# Substitutions in a nanobody against a fungal epoxide hydrolase

The target was an epoxide hydrolase from the fungal family Marasmiaceae, or possibly one domain of it.

Target sequence: MTTTAERDALISVLCQSWHWDSNDEHMIIFEAGGTGQLISRAEMNVWIASQFIWKALDSTSAPVSRNQLCIEMQLTETRVPPWDSPSFTGRINEQVLTREAFVPKLYVITLERGTFLTSLDTQYKHKGGPEYSFQMTFDRSPYPPREEWREPEGGPETLKIWEKKTFCAGKIEGGEKKSWFKNLFQ

Starting nanobody: QVQLVESGGGLVQAGGSLRLSCAASGFIFGLAAPGWYRQAPGKEREFVAAILSSGGDTYYADSVKGRFTISRDNAKNTVYLQMNSLKPEDTAVYYCAVVDLSSTDPSGYKFYWGQGTQVTVSS

A model of the two together, with the target as the first chain:
Amino acid sequence: MTTTAERDALISVLCQSWHWDSNDEHMIIFEAGGTGQLISRAEMNVWIASQFIWKALDSTSAPVSRNQLCIEMQLTETRVPPWDSPSFTGRINEQVLTREAFVPKLYVITLERGTFLTSLDTQYKHKGGPEYSFQMTFDRSPYPPREEWREPEGGPETLKIWEKKTFCAGKIEGGEKKSWFKNLFQ
Amino acid sequence: QVQLVESGGGLVQAGGSLRLSCAASGFIFGLAAPGWYRQAPGKEREFVAAILSSGGDTYYADSVKGRFTISRDNAKNTVYLQMNSLKPEDTAVYYCAVVDLSSTDPSGYKFYWGQGTQVTVSS
């Protein structure tokens, strides 16, 4: 059973910027005040730039491990910068997603400390990519499933946006790459 | 309250093996880096090995590489040190240590120490 202090520590870790790739194309940001940002883009295309609301839940019907949180998360139509600009004319959020994408959903999130590559770099087995000190894994993708897209063909299907559920945070800077773990023990 | 309980120490002949265990409680083990230090009589405490969470990253002091293996069982909140090919120079009190890495800021990292277990390697 997770104590209040332990739950607060998990929430503190959660409240970072989380990256599926090293080019900040697919990312999720949790903010301590119960808001966050969900972003999915590639080159000149943006599909999702949504402010979401969230809250950590006490125990649910399913047991959770001590390094897990159960959260409720709800995407909104509210655009996050820079895609909230009046000059931005692309179709995003509710214009590419169905109404079902914006209902509250429950997730179980697992948080780990270590040395991690992004999911993209892991997929390509690119061992020279940037490394991160935290990993977050959702029990299912925070991106809406295929059936909640108005036109999933093309970019969303090619990128498998609705399959992205493992993210990393806490980029380990180049000079610290070899030594950050060792420095914990000096 | 954090507790670290070591076991598995003892007397062994050179070339032998021992397995140390450290049972940990009072923090989120999946957000921690457990490890081992040792201190021989008249010497300063020295780092032996450490392991990060389920990612499996390990670090060893040069003097023990290839002979010692650190591992962890997250379900039991336990870290192990398998010590093979032991030498008289390995004689020391071995301390379990845990760095609580639940803070995103290094100034918030917290170190905890066990009481130690004696390992004596006779020639």

The site on the target comprised an early helix (Glu6 to Val13), nearby loop and strand residues including Asn67 and Phe134, a strand running into a loop (Leu111 to Phe116), and a helical stretch at the C terminus (Trp180 to Phe185).

All structures and binding effects here were computed, and none was measured. Numbering is sequential along each chain and follows no antibody scheme. Each step altered the working design, meaning the best nanobody so far. The starting design had no reliable predicted placement on the target.

## Step 1: valine in place of Leu101

With valine in place of Leu101 in CDR3, the nanobody was predicted to bind more weakly. Neither version could be placed reliably, so contacts could not explain the cost of the shorter side chain. Leucine stayed.

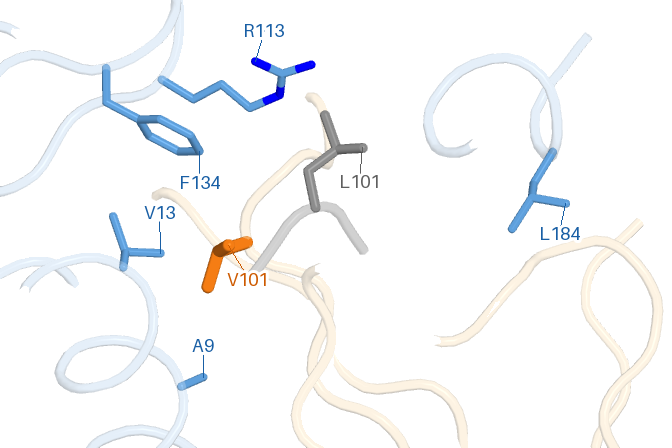
Valine in place of Leu101 near target Arg113 and Leu184, with the old side chain gray, the new one orange and target residues blue. Throughout, dashed lines are the polar contacts of just the one model drawn; only those that persist from model to model count as bonds in the text.

## Step 2: alanine in place of Phe27, glycine in place of Asp57

Alanine in place of Phe27 in CDR1, with glycine in place of Asp57 in CDR2, gave a predicted loss. The pair removed an aromatic ring and a negative charge, but the binding geometry remained too uncertain to say which mattered. Both were dropped.

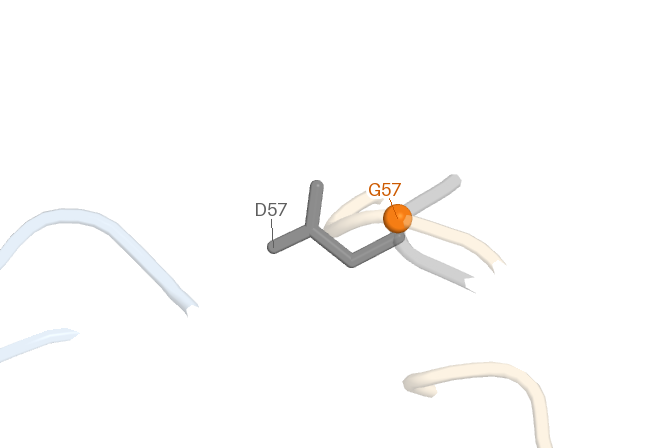
Glycine in place of Asp57, with the old binder laid onto the new pose and no target residue close enough to draw.

## Step 3: lysine in place of Phe111

Lysine in place of the nanobody's Phe111, in CDR3, brought a predicted gain and entered the working design. A credible complex now emerged, with the lysine hydrogen-bonding to the backbone of target Leu184 and Gln186. Carbonyls at the end of a helix often lack partners, and lysine can donate the hydrogen bonds that phenylalanine cannot.

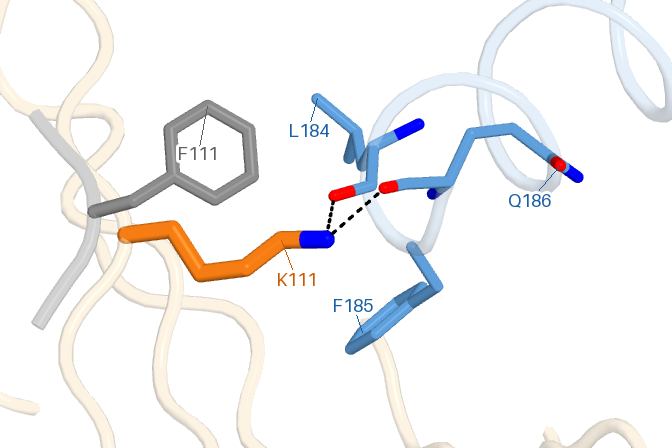
Lysine in place of Phe111, beside target Leu184, Phe185 and Gln186.

## Step 4: arginine in place of Gly35

Arginine in place of Gly35 in CDR1 was predicted to weaken binding. Glycine had only grazed target Phe185, and with arginine the placement became uncertain again. A long, charged side chain probably fitted poorly beside this hydrophobic patch, and glycine was retained.

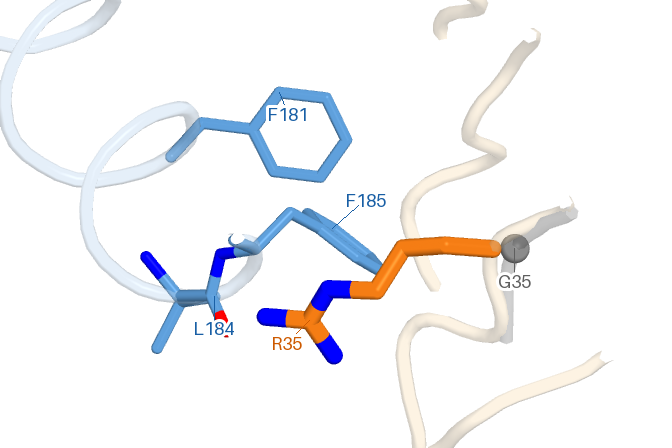
Arginine in place of Gly35, laid onto the earlier pose near target Phe181, Leu184 and Phe185.

## Step 5: glycine in place of Ser54

The nanobody was predicted to bind more tightly with glycine in place of Ser54 in CDR2, and the substitution was kept. Serine had just brushed target Glu112, whereas glycine formed a backbone-to-backbone hydrogen bond with target Arg113. The nanobody's Leu31 also came to rest against that arginine. Glycine's wider range of backbone angles may have let the loop approach more closely.

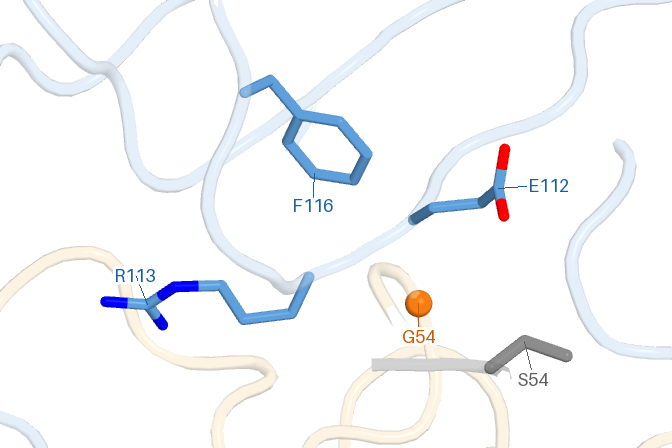
Glycine in place of Ser54 near target Glu112, Arg113 and Phe116, with the old binder laid onto the new pose.

## Step 6: asparagine in place of Asp57, tyrosine in place of Leu101

A large predicted loss followed asparagine in place of Asp57 together with tyrosine in place of Leu101. The aspartate had hydrogen-bonded to target Thr115. The leucine had lain against target Arg113 and Leu184, with a backbone hydrogen bond to the arginine. The variant had no dependable placement and was discarded. Crowding by the ring or loss of the charge could have been responsible.

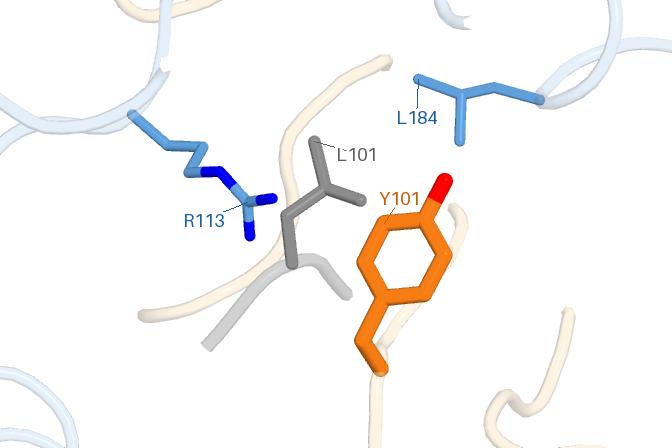
Tyrosine in place of Leu101, laid onto the earlier pose beside target Arg113 and Leu184.

## Step 7: tyrosine in place of Leu31

Tyrosine in place of Leu31 in CDR1 was predicted to bind far more weakly. Leucine had nestled among target Leu111, Glu112, Arg113 and Phe134, while the tyrosine variant could not be positioned with confidence. That space seemed too snug for a longer, rigid ring, and leucine remained.

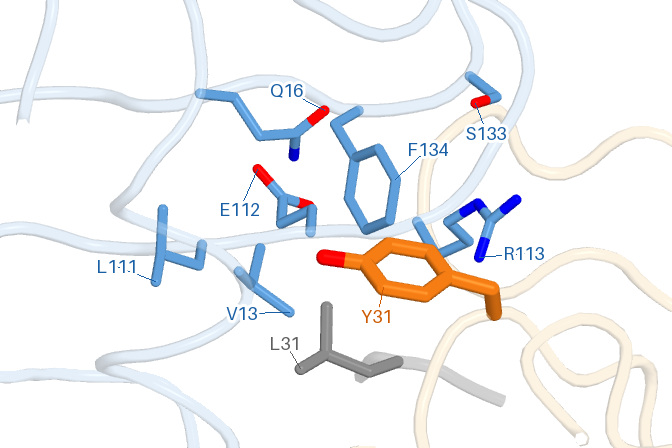
Tyrosine in place of Leu31, laid onto the earlier pose among target Leu111, Glu112, Arg113 and Phe134.

## Step 8: substitutions at Leu31, Ala32, Ile51 and Tyr59

Phenylalanine in place of Leu31, methionine in place of Ala32, arginine in place of Ile51 and glutamate in place of Tyr59 together produced a large predicted loss. No reliable complex remained, and none was kept. Ala32 and Ile51 had only skimmed target Arg113 and Phe181, respectively, while Tyr59 had packed against target Phe181 and Lys182. Another ring at position 31 was a plausible culprit, but the effects could not be separated.

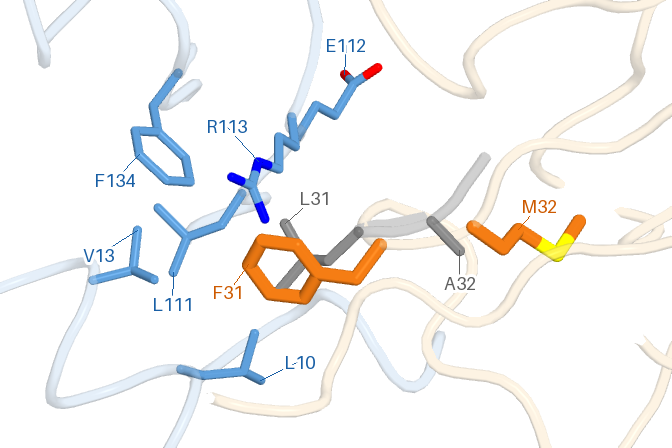
Phenylalanine in place of Leu31 and methionine in place of Ala32, near target Leu111, Glu112, Arg113 and Phe134.

## Step 9: substitutions at Pro34, Leu52, Gly55 and Tyr109

Leucine in place of Pro34, isoleucine in place of Leu52, serine in place of Gly55 and tryptophan in place of Tyr109 together produced a large predicted gain. All were carried forward.

In CDR1, Leu34 touched target Phe185 as lightly as proline had. In CDR2, Ile52 kept leucine's contacts with target Gly114, Trp180 and Phe181 and added Arg113. Where Gly55 had scarcely reached target Phe116, serine packed against Gly114 and Phe116, hydrogen-bonded to the Thr115 backbone and paired its own backbone with that of Arg113. In CDR3, Trp109 gave up tyrosine's packing and hydrogen bond with target Arg113, keeping Leu184 and gaining Trp180. The nanobody's Tyr59 lost contact with target Phe181. The closer fit of CDR2 was a plausible source of the gain, though no substitution was isolated.

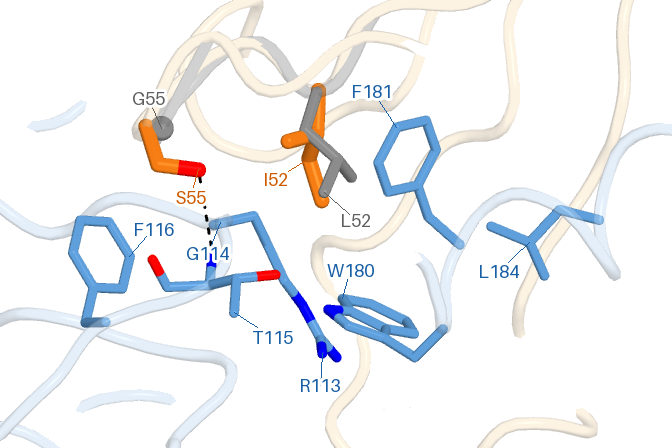
Isoleucine in place of Leu52 and serine in place of Gly55, near target Arg113 to Phe116, Trp180 and Phe181.

## Step 10: alanine in place of Ile28, serine in place of Gly30

Predicted binding was much weaker with alanine in place of Ile28 and serine in place of Gly30, both in CDR1, so neither was adopted. Isoleucine had packed against target Glu6, Leu10 and Asn67, while alanine only grazed the first two. Serine preserved glycine's backbone bond to target Arg113, adding contacts with Asn67 and Glu112 and a hydrogen bond to the Leu111 backbone. However, the nanobody's Asp57 lost its bond to target Thr115. The new contacts may not have repaid the lost packing, or serine may have strained the loop.

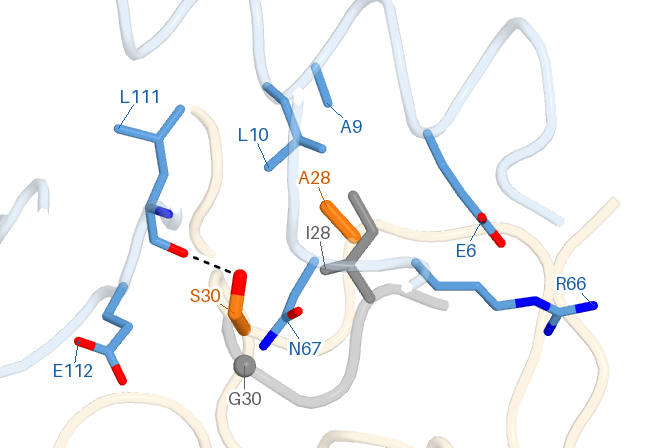
Alanine in place of Ile28 and serine in place of Gly30, near target Glu6, Leu10, Asn67, Leu111 and Glu112.

## Step 11: serine in place of Gly54, glycine in place of Ser55

Serine in place of Gly54 and glycine in place of Ser55 caused a large predicted loss and were rejected. Both positions lost all steady contact, including their backbone bonds to target Arg113. The nanobody's Leu31 also left target Phe134, and its Ile52 left Arg113. The order of glycine and serine apparently mattered to how this turn met the target.

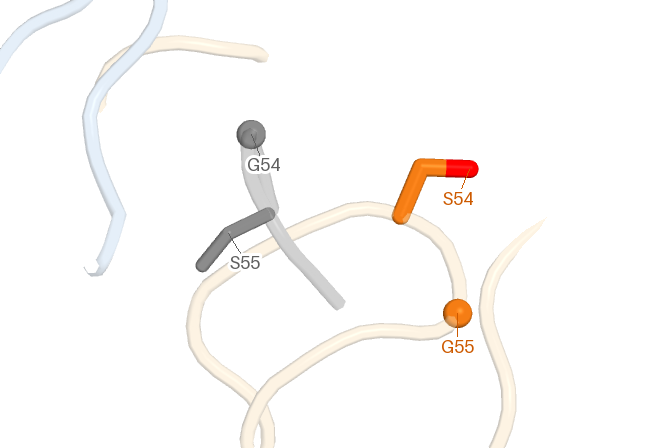
Serine in place of Gly54 and glycine in place of Ser55, with the old binder laid onto the new pose and no target residue close enough to draw.

## Step 12: lysine in place of Gly108

Lysine in place of Gly108 in CDR3 left predicted binding essentially unchanged. Neither residue made lasting contact with the target, which probably explained the tolerance. The working design kept glycine.

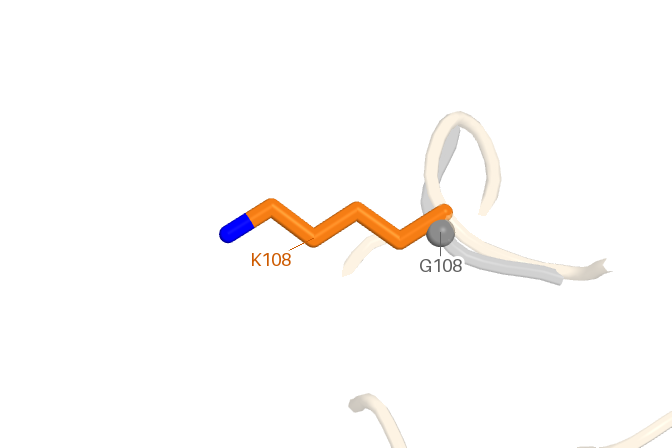
Lysine in place of Gly108, with no target residue close enough to draw.

## Step 13: substitutions at Gly54, Thr104, Trp109 and Lys111

With serine in place of Gly54, arginine in place of Thr104, tyrosine in place of Trp109 and methionine in place of Lys111, the nanobody was predicted to bind far more weakly. It lost its reliable placement, and the set was dropped. Thr104, in CDR3, had rested against target Val13, Gln16 and Phe134, where arginine might have been too large. Methionine could not reproduce lysine's bond to the target Leu184 backbone, and serine at 54 had fared poorly before. Blame could not be assigned to any one change.

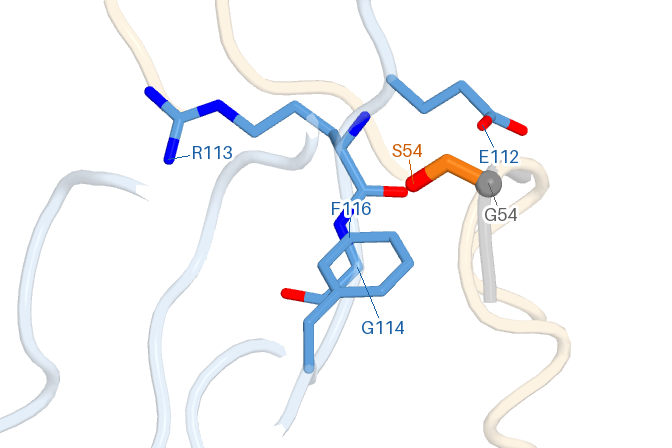
Serine in place of Gly54, laid onto the earlier pose near target Glu112, Arg113, Gly114 and Phe116.

## Step 14: glutamate in place of Leu101, leucine in place of Trp109

Combining glutamate in place of Leu101 with leucine in place of Trp109 led to a large predicted loss. The variant had no trustworthy placement and was set aside. Both original residues had packed against target Leu184. Although glutamate might seem a natural partner for target Arg113, losing leucine's nonpolar surface, the tryptophan ring or both probably outweighed any attraction.

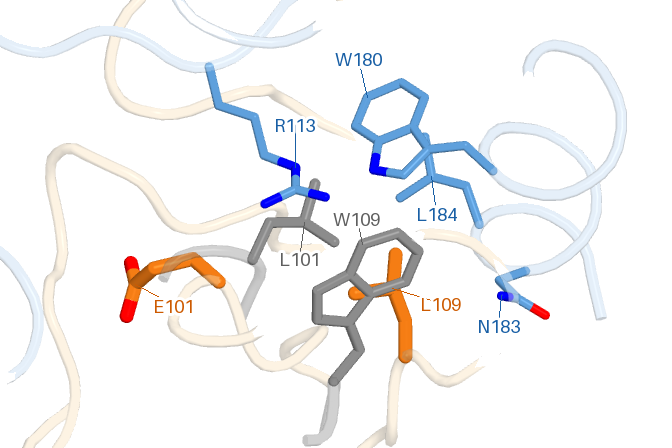
Glutamate in place of Leu101 and leucine in place of Trp109, near target Arg113, Trp180 and Leu184.

## Step 15: proline in place of Ser53

Proline in place of Ser53 in CDR2 was predicted to weaken binding greatly, and serine stayed. Serine had made only glancing contact with target Arg113, yet the proline variant could not be placed reliably. Proline's restricted backbone may have distorted the turn presenting the nanobody's Gly54 and Ser55.

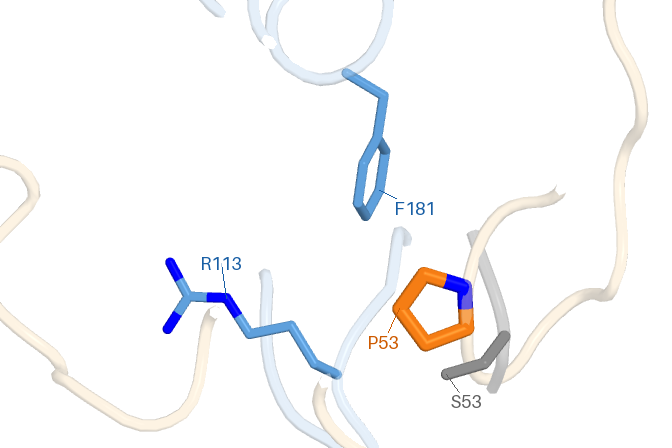
Proline in place of Ser53, near target Arg113 and Phe181.

## Step 16: lysine in place of Gly108, tyrosine in place of Trp109

Lysine in place of Gly108 with tyrosine in place of Trp109 yielded a predicted gain, and both were kept. Lysine again made no lasting contact. Tyrosine gave up tryptophan's packing against target Trp180 but held on to Leu184 and restored the hydrogen bond to Arg113. Since lysine alone had been neutral, tyrosine was the likelier cause, suggesting that step 9 had gained despite its tryptophan.

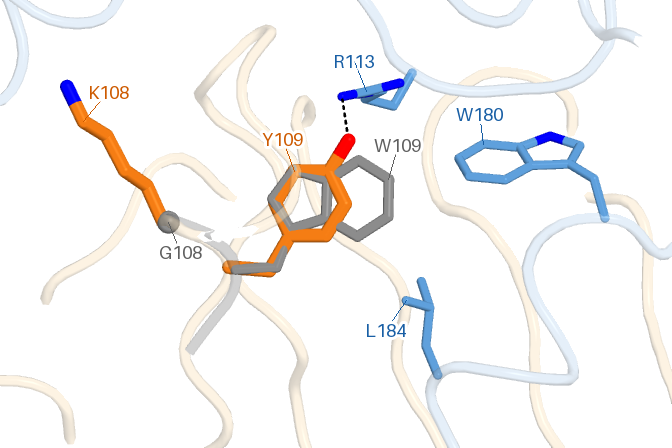
Lysine in place of Gly108 and tyrosine in place of Trp109, near target Arg113, Trp180 and Leu184.

## The resulting design

The best design overall came from step 16. It had a confidently modelled interface and was predicted to bind far more tightly than the start. It carried Leu34, Ile52, Gly54, Ser55, Lys108 and Lys111, with position 109 back at tyrosine.

Final nanobody: QVQLVESGGGLVQAGGSLRLSCAASGFIFGLAALGWYRQAPGKEREFVAAIISGSGDTYYADSVKGRFTISRDNAKNTVYLQMNSLKPEDTAVYYCAVVDLSSTDPSKYKKYWGQGTQVTVSS

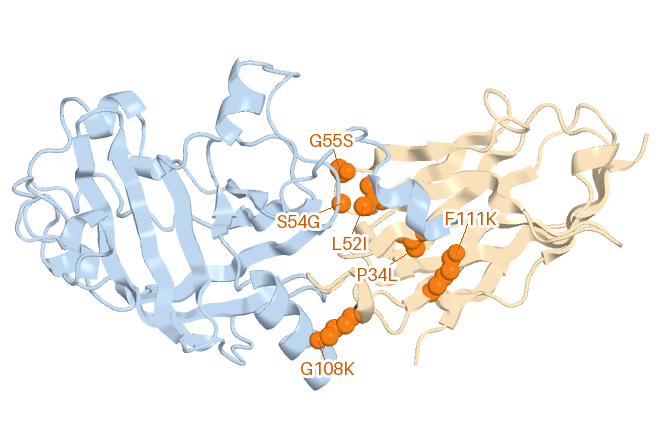
The whole final complex, with the target pale blue, the nanobody pale orange and side chains that differ from the start as orange spheres.

## What this target wants from a binder

The predictions favored surrounding target Arg113 with hydrogen bonds, from the backbones of the nanobody's Gly30, Gly54, Ser55, Leu101 and Ser103 and from Tyr109. They favored glycine then serine at 54 and 55, with Ser55 and Asp57 bonding to target Thr115.

The target's C-terminal helix was best matched by nonpolar and aromatic side chains. Its Trp180, Phe181, Leu184 and Phe185 were covered by the nanobody's Ala33, Ile52, Ala50, Tyr59, Val99, Leu101 and Tyr109, plus framework Tyr37 and Phe47. A donor such as lysine at nanobody position 111 suited the backbone at that helix's end. Elsewhere, medium-sized aliphatic residues were favored, with Leu31 against the target's strand and Ile28 against its early helix.

The predictions argued against a ring at nanobody position 31, arginine at 35, proline at 53, serine at 54 and valine at 101. Shrinking Ile28 or putting tyrosine or glutamate at 101 also looked unfavorable, though those substitutions were tested only alongside others.